# Designing a minibinder for a nitroreductase family protein

The target is a nitroreductase family deazaflavin-dependent oxidoreductase from a Chloroflexota bacterium.

Target sequence: MANSVAPTRAHDRRAPIARVFGPLARLFNPLAVRLAGSRYVPLWAIIRHRGRRSGRLYATPVAIAHTADALIVPLPFGADADWCRNVLAAGGCVVRWMGSEHQMIEPEIIEDSALPAFAAWERSALSALGIRRFLRVRFAPSSLPTL

Starting binder: EEEEEESDDDAKEQMLFQLMFLQIILELAKKGIISKEEAEELMEELEKSVPKKYRKAFVKLVEEVMEEIEEAQQ

All structures and binding effects described here are computed, not measured.

## Design 1

Problem: What happens with alanine in place of Val65, in the binder's third helix?

Solution: The result is a poorer predicted binder than the starting design, which remains the incumbent. Valine rests against target Trp121, whereas the smaller alanine only grazes it and the pose shifts. Lost nonpolar contact probably costs something here.

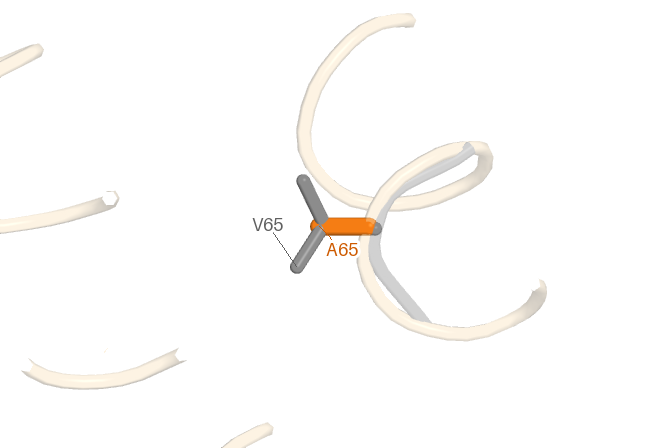
Alanine in place of Val65, with the old binder overlaid on the new pose and no target residue near enough to draw; close-ups show old side chains gray, new ones orange and target residues blue. Throughout, dashed lines are the polar contacts of just the one model drawn; some don't hold up in repeat predictions, and the text doesn't count them.

## Design 2

Problem: How does the third helix take tyrosine in place of Glu64 and leucine in place of Glu68?

Solution: This is a much poorer predicted binder. Glu64 lies against target Trp121, with Glu68 at its fringe. With both acids made more hydrophobic, no reliable pose emerges, so neither change can be singled out.

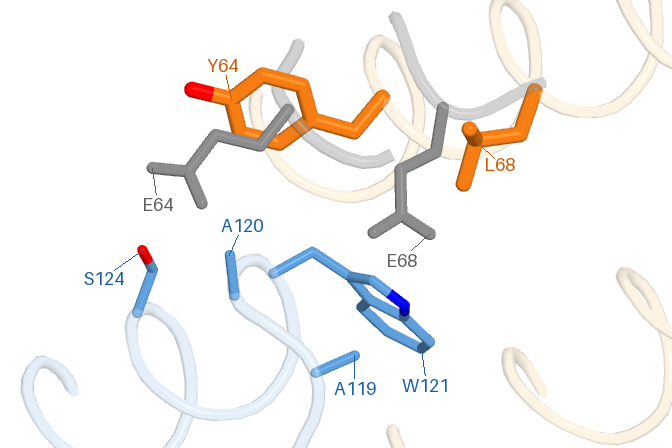
Tyr64 and Leu68 near target Ala120, Trp121 and Ser124.

## Design 3

Problem: What does histidine in place of Ala11 do in the first helix?

Solution: The design is about as good a predicted binder as the incumbent, which stays. The pose shifts, but neither side chain keeps contact with the target, which may explain the indifference.

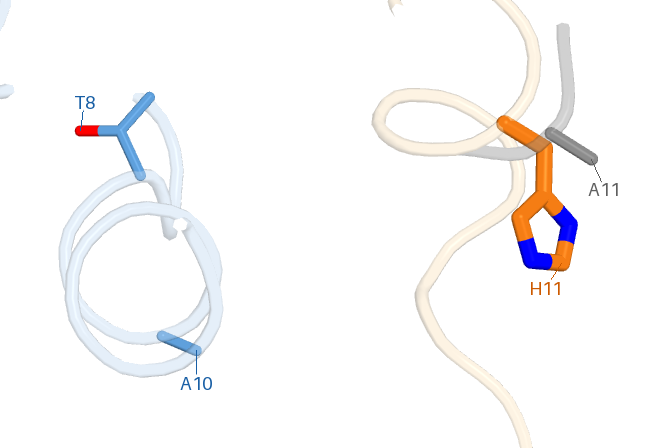
Histidine in place of Ala11, near target Thr8 and Ala10.

## Design 4

Problem: What follows from arginine in place of Leu22, methionine in place of Gln23 and serine in place of Lys31?

Solution: A much poorer predicted binder results, with no dependable pose. In the incumbent, Gln23 touches target Leu43 and Trp121 and hydrogen-bonds to Glu122, while Leu22 and Lys31 are peripheral. Methionine cannot replace that bond, and arginine brings charge to a nonpolar position; either could matter.

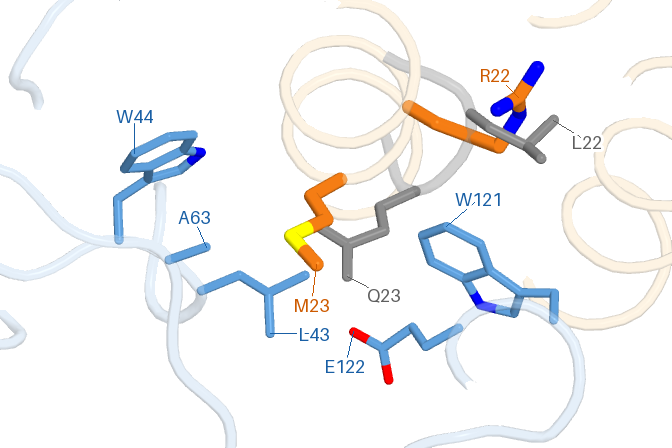
Arg22 and Met23 near target Leu43, Trp121 and Glu122.

## Design 5

Problem: What about arginine in place of Lys12, glutamate in place of Gln14 and arginine in place of Gln23?

Solution: Together they make a far poorer predicted binder, whose placement is uncertain. Lys12 normally hydrogen-bonds to the target backbone at Pro76 and Leu129, while Gln14 has no lasting contact. Bulky arginines may fit badly at positions 12 or 23.

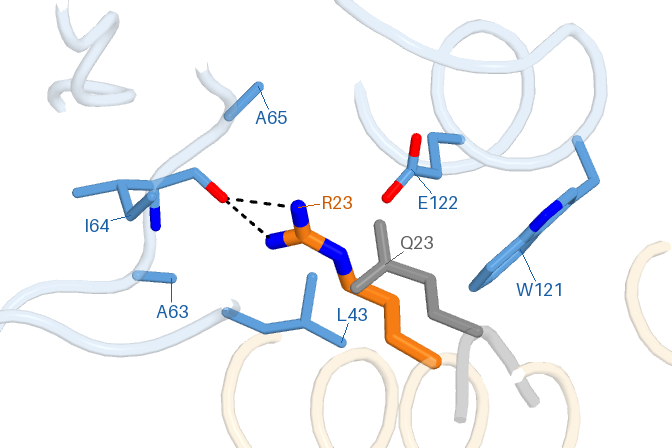
Arginine in place of Gln23, near target Leu43, Trp121 and Glu122.

## Design 6

Problem: How does the binder fare with glutamate in place of both Lys12 and Leu16?

Solution: It is a much poorer predicted binder and finds no convincing pose. Both original residues lie against target Pro76 and Leu129. Glutamate cannot donate lysine's hydrogen bonds, and burying its charge on this nonpolar patch is probably costly.

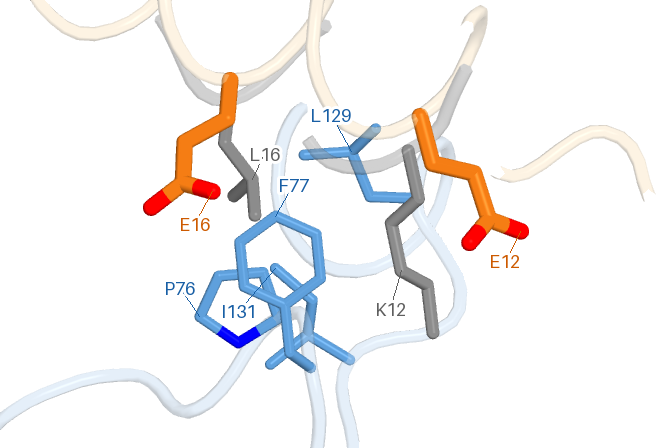
Glu12 and Glu16 near target Pro76, Phe77 and Leu129.

## Design 7

Problem: What comes of isoleucine in place of Leu61, in the third helix?

Solution: The design is a better predicted binder and becomes the incumbent. Both isomers touch target Trp121, Ser124 and Ala125, but the pose shifts: binder Glu68 gains a hydrogen bond to Trp121, and Lys12 loses its bond to target Leu129. Isoleucine's earlier branch may seat the helix more favorably.

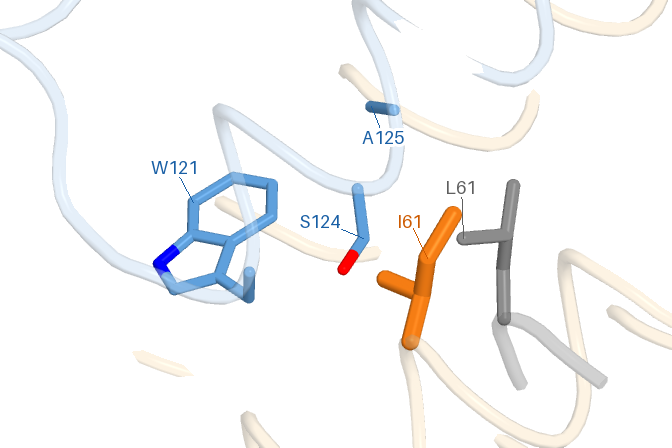
Isoleucine in place of Leu61, beside target Trp121, Ser124 and Ala125.

## Design 8

Problem: What is the effect of glutamine in place of Asp9, glutamate in place of Lys12 and asparagine in place of Glu64?

Solution: The outcome is a far poorer predicted binder without a trustworthy pose. Asp9 only brushes target Phe77, but Lys12 bonds to the target's Pro76 backbone and Glu64 to its Ser124. Disturbing those bonds is a plausible cause.

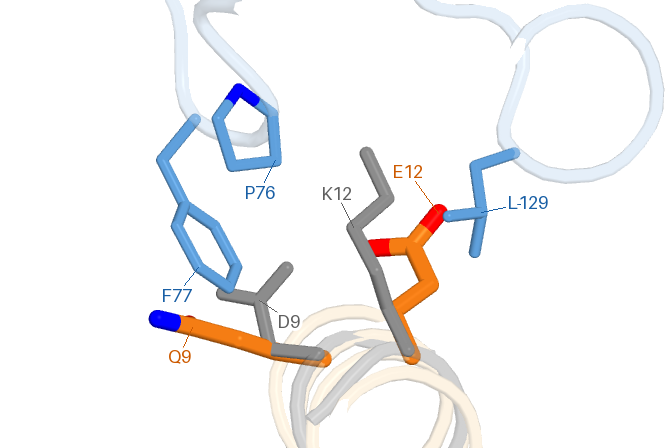
Gln9 and Glu12 overlaid on the earlier pose, near target Pro76, Phe77 and Leu129.

## Design 9

Problem: What happens with phenylalanine in place of Met20 and alanine in place of Val65?

Solution: This better predicted binder takes over as incumbent. Phe20 keeps methionine's contact with target Trp44 and adds Ala32. Ala65 eases away from target Trp121, and in the shifted pose Glu64 reaches target Ala120. Since Ala65 alone hurts in design 1, the aromatic ring is the likelier source of the gain, though it is untested alone.

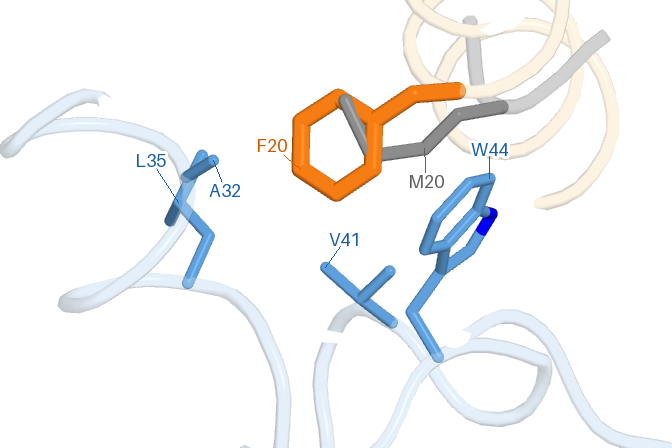
Phenylalanine in place of Met20, among target Ala32, Leu35, Val41 and Trp44.

## Design 10

Problem: What results from methionine in place of Leu19, valine in place of Ile24 and aspartate in place of Ala65?

Solution: The design is a much poorer predicted binder. Met19 still meets target Ala125, but the shorter Val24 scarcely reaches target Val41, and Asp65 puts charge near target Trp121. As the pose shifts, Lys12 regains its bond to target Leu129, yet Leu16 loses that residue and Leu22 and Gln23 lose Trp121. Looser packing probably outweighs the bond.

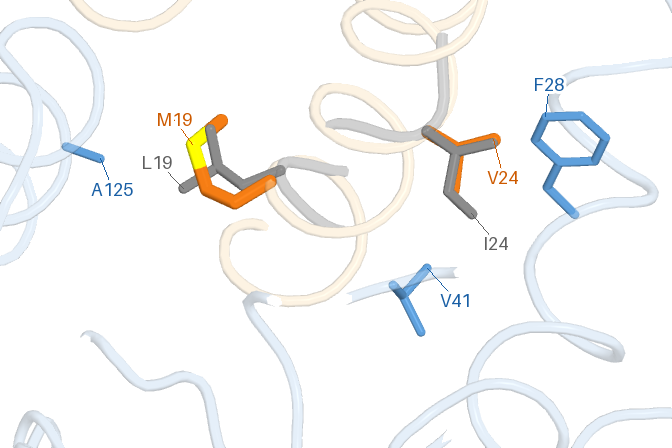
Met19 and Val24 near target Phe28, Val41 and Ala125, with the old binder overlaid on the new pose.

## Design 11

Problem: What do arginine in place of Phe20 and leucine in place of Ile61 do?

Solution: They give a far poorer predicted binder that cannot be placed reliably. Leu61 supports a pose in the starting design, so suspicion falls mainly on arginine, a charged substitute for the ring against target Ala32 and Trp44.

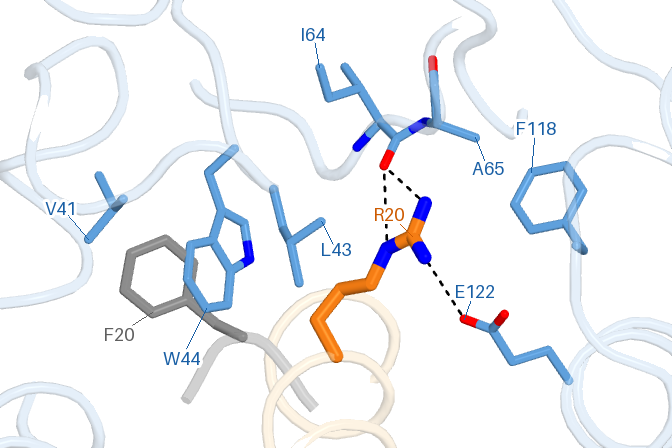
Arginine in place of Phe20, near target Val41, Leu43 and Trp44.

## Design 12

Problem: Does arginine in place of Gln14 alter anything?

Solution: As a predicted binder, it is roughly level with the incumbent, which is kept. Despite a shift in pose, neither residue engages the target steadily, so the added charge apparently matters little.

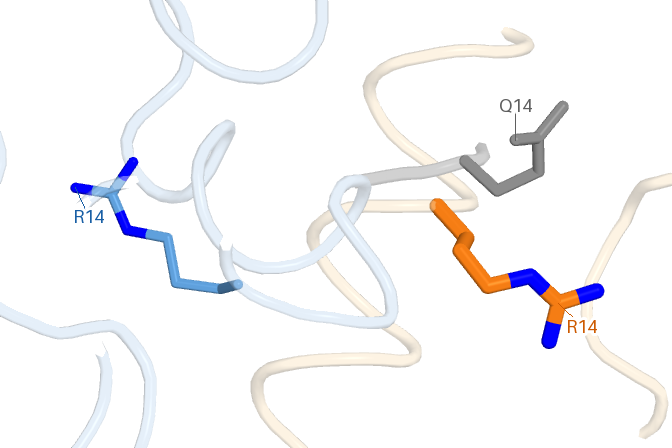
Arginine in place of the binder's Gln14, near the target's own Arg14.

## Design 13

Problem: What about serine in place of Glu1, phenylalanine in place of Glu2 and serine in place of Gln23?

Solution: A better predicted binder emerges and is the new incumbent. Positions 1 and 2, in a loop, make no steady target contact. Ser23 gives up glutamine's packing against target Val41, Leu43 and Trp44, but hydrogen-bonds to Trp44 and still touches Trp121. Binder Phe17 and Phe20 now reach target Phe28. A smaller residue may allow a closer fit, although serine's contribution is not isolated.

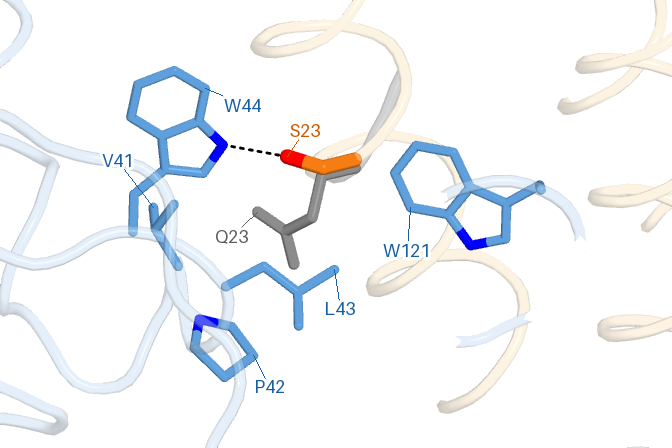
Serine in place of Gln23, near target Leu43, Trp44 and Trp121.

## Design 14

Problem: What follows from phenylalanine in place of Met43, glutamine in place of Glu44 and aspartate in place of Glu68?

Solution: The design is a comparable predicted binder, and the incumbent stands. Binder positions 43 and 44, in the second helix, do not engage the target. The shorter Asp68 loses the hydrogen bond to target Trp121, and Phe20 loses target Phe28, so neither contact seems indispensable.

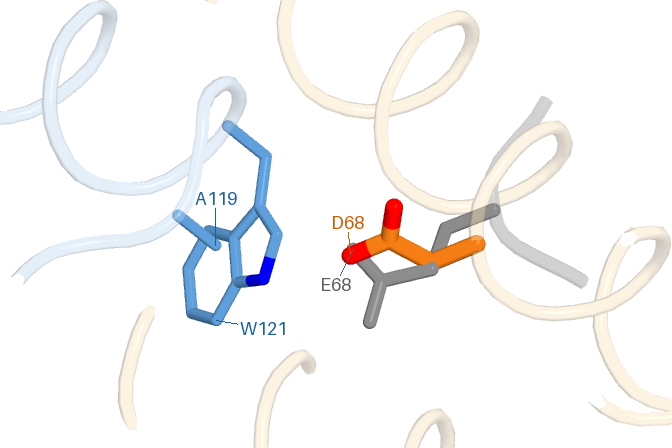
Aspartate in place of Glu68, near target Ala119 and Trp121.

## Design 15

Problem: How does the first helix take leucine in place of Phe20 and lysine in place of Leu26?

Solution: This is a much poorer predicted binder. Leu20 keeps target Trp44 but misses Phe28, while Lys26 touches target Trp121 as leucine does. Design 14 tolerates losing the Phe28 contact, so the missing ring's bulk or the new charge may matter more.

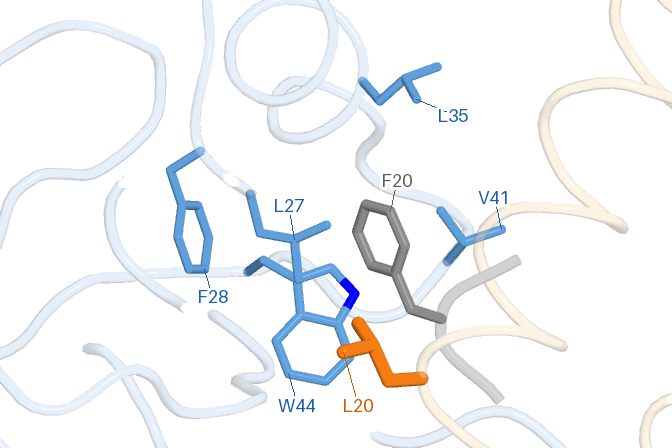
Leucine in place of Phe20, near target Phe28, Leu35 and Trp44.

## Design 16

Problem: What comes of histidine in place of Phe20 and serine in place of Ile61?

Solution: The pair yields a far poorer predicted binder. His20 retains target Trp44 but not Phe28. Ser61 touches target Trp121 and bonds to its backbone, but leaves Ser124 and Ala125. The pose shifts, bringing Lys60 to target Ser124 and breaking Glu68's hydrogen bond. Polar groups seem weak substitutes for this hydrophobic packing.

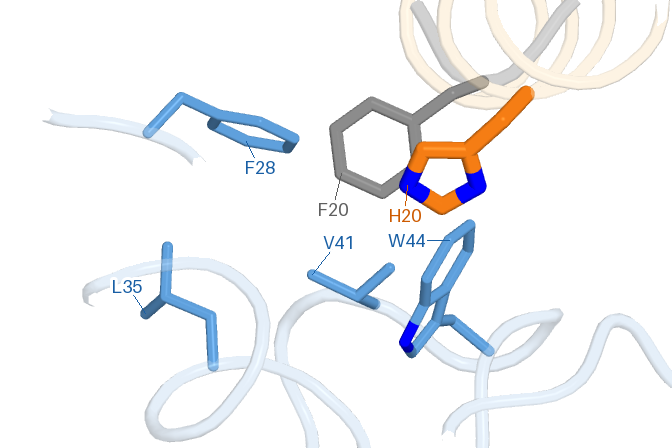
Histidine in place of Phe20, near target Phe28, Val41 and Trp44.

## Design 17

Problem: What happens with tryptophan in place of Lys12, methionine in place of Phe17 and tyrosine in place of Glu64?

Solution: The result is a much poorer predicted binder in a different pose. Trp12 covers target Pro76, Phe77 and Leu129 without lysine's backbone bond. Met17 trades target Leu24 and Phe28 for Asn29 and Ala32. Tyr64 touches target Ser124 and Ala125, losing Ala120, Trp121 and the bond to Ser124. The added rings apparently cannot repay these losses.

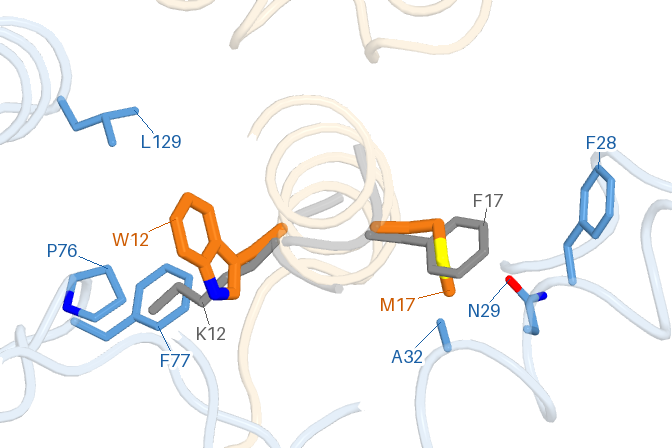
Trp12 and Met17 near target Phe28, Asn29, Pro76 and Phe77, with the old binder overlaid on the new pose.

## Design 18

Problem: What is the effect of methionine in place of Leu26 and valine in place of Ala65?

Solution: The design is neither a better nor a poorer predicted binder, so the incumbent remains. Both positions stay nonpolar and against target Trp121, while Phe17, Leu22 and Glu64 shed some target contact. Valine's earlier advantage is not evident in this combination.

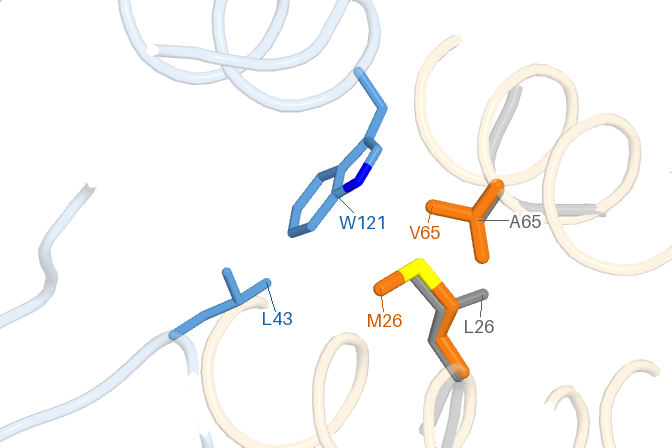
Met26 and Val65 near target Leu43 and Trp121, with the old binder overlaid on the new pose.

## Design 19

Problem: What do isoleucine in place of Leu16 and arginine in place of Lys31 do?

Solution: They make a better predicted binder, which replaces the incumbent. Ile16 keeps target Pro76 and Phe77 and exchanges Leu129 for Trp44. Where lysine has no steady contact, Arg31 lies against target Tyr40 and hydrogen-bonds to the Arg39 backbone, plausibly through its longer reach. Either change could supply the gain.

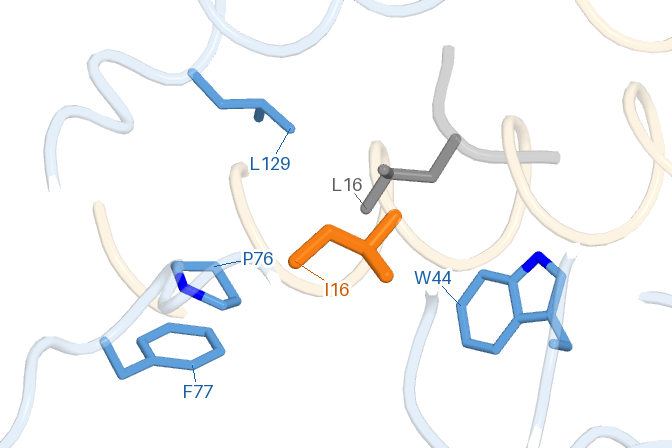
Isoleucine in place of Leu16, among target Trp44, Pro76, Phe77 and Leu129.

## What the target wants

Design 19 is the best overall, a far better predicted binder than the start, with a confidently modelled interface. It carries Ser1, Phe2, Ile16, Phe20, Ser23, Arg31, Ile61 and Ala65.

Final binder: SFEEEESDDDAKEQMIFQLFFLSIILELAKRGIISKEEAEELMEELEKSVPKKYRKAFVKIVEEAMEEIEEAQQ

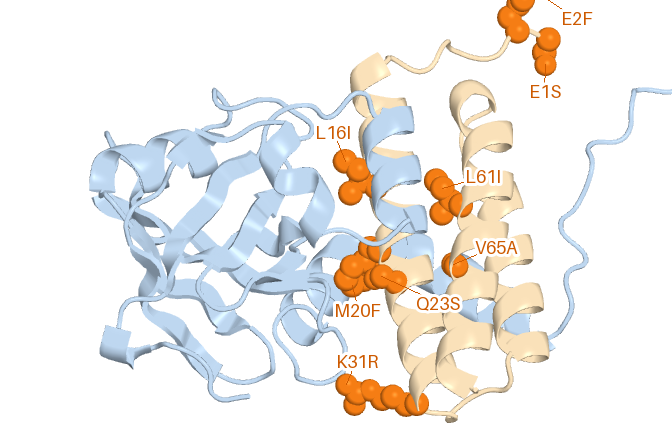
The final complex, with the target pale blue, the binder pale orange and side chains that differ from the start as orange spheres.

The predictions favor a hydrophobic face on the binder's first and third helices. Phe17 and Phe20 meet target Phe28, Ile16 and Phe20 meet target Trp44, and Ile24 covers target Val41. Around target Trp121, they favor isoleucine at binder position 61 and nonpolar residues at 26 and 65.

Favored polar residues have specific partners on the target: Lys12 bonds to the Pro76 and Leu129 backbone, the small Ser23 to Trp44, Arg31 to the Arg39 backbone and Glu64 to Ser124. Binder positions 11, 14, 43 and 44 appear tolerant.

With the caution that these changes come in combinations, the predictions argue against replacing Lys12, Phe20 or Glu64, placing long side chains such as arginine or methionine at 23, making 61 polar, or introducing charge at 16, 20, 22, 26 or 65.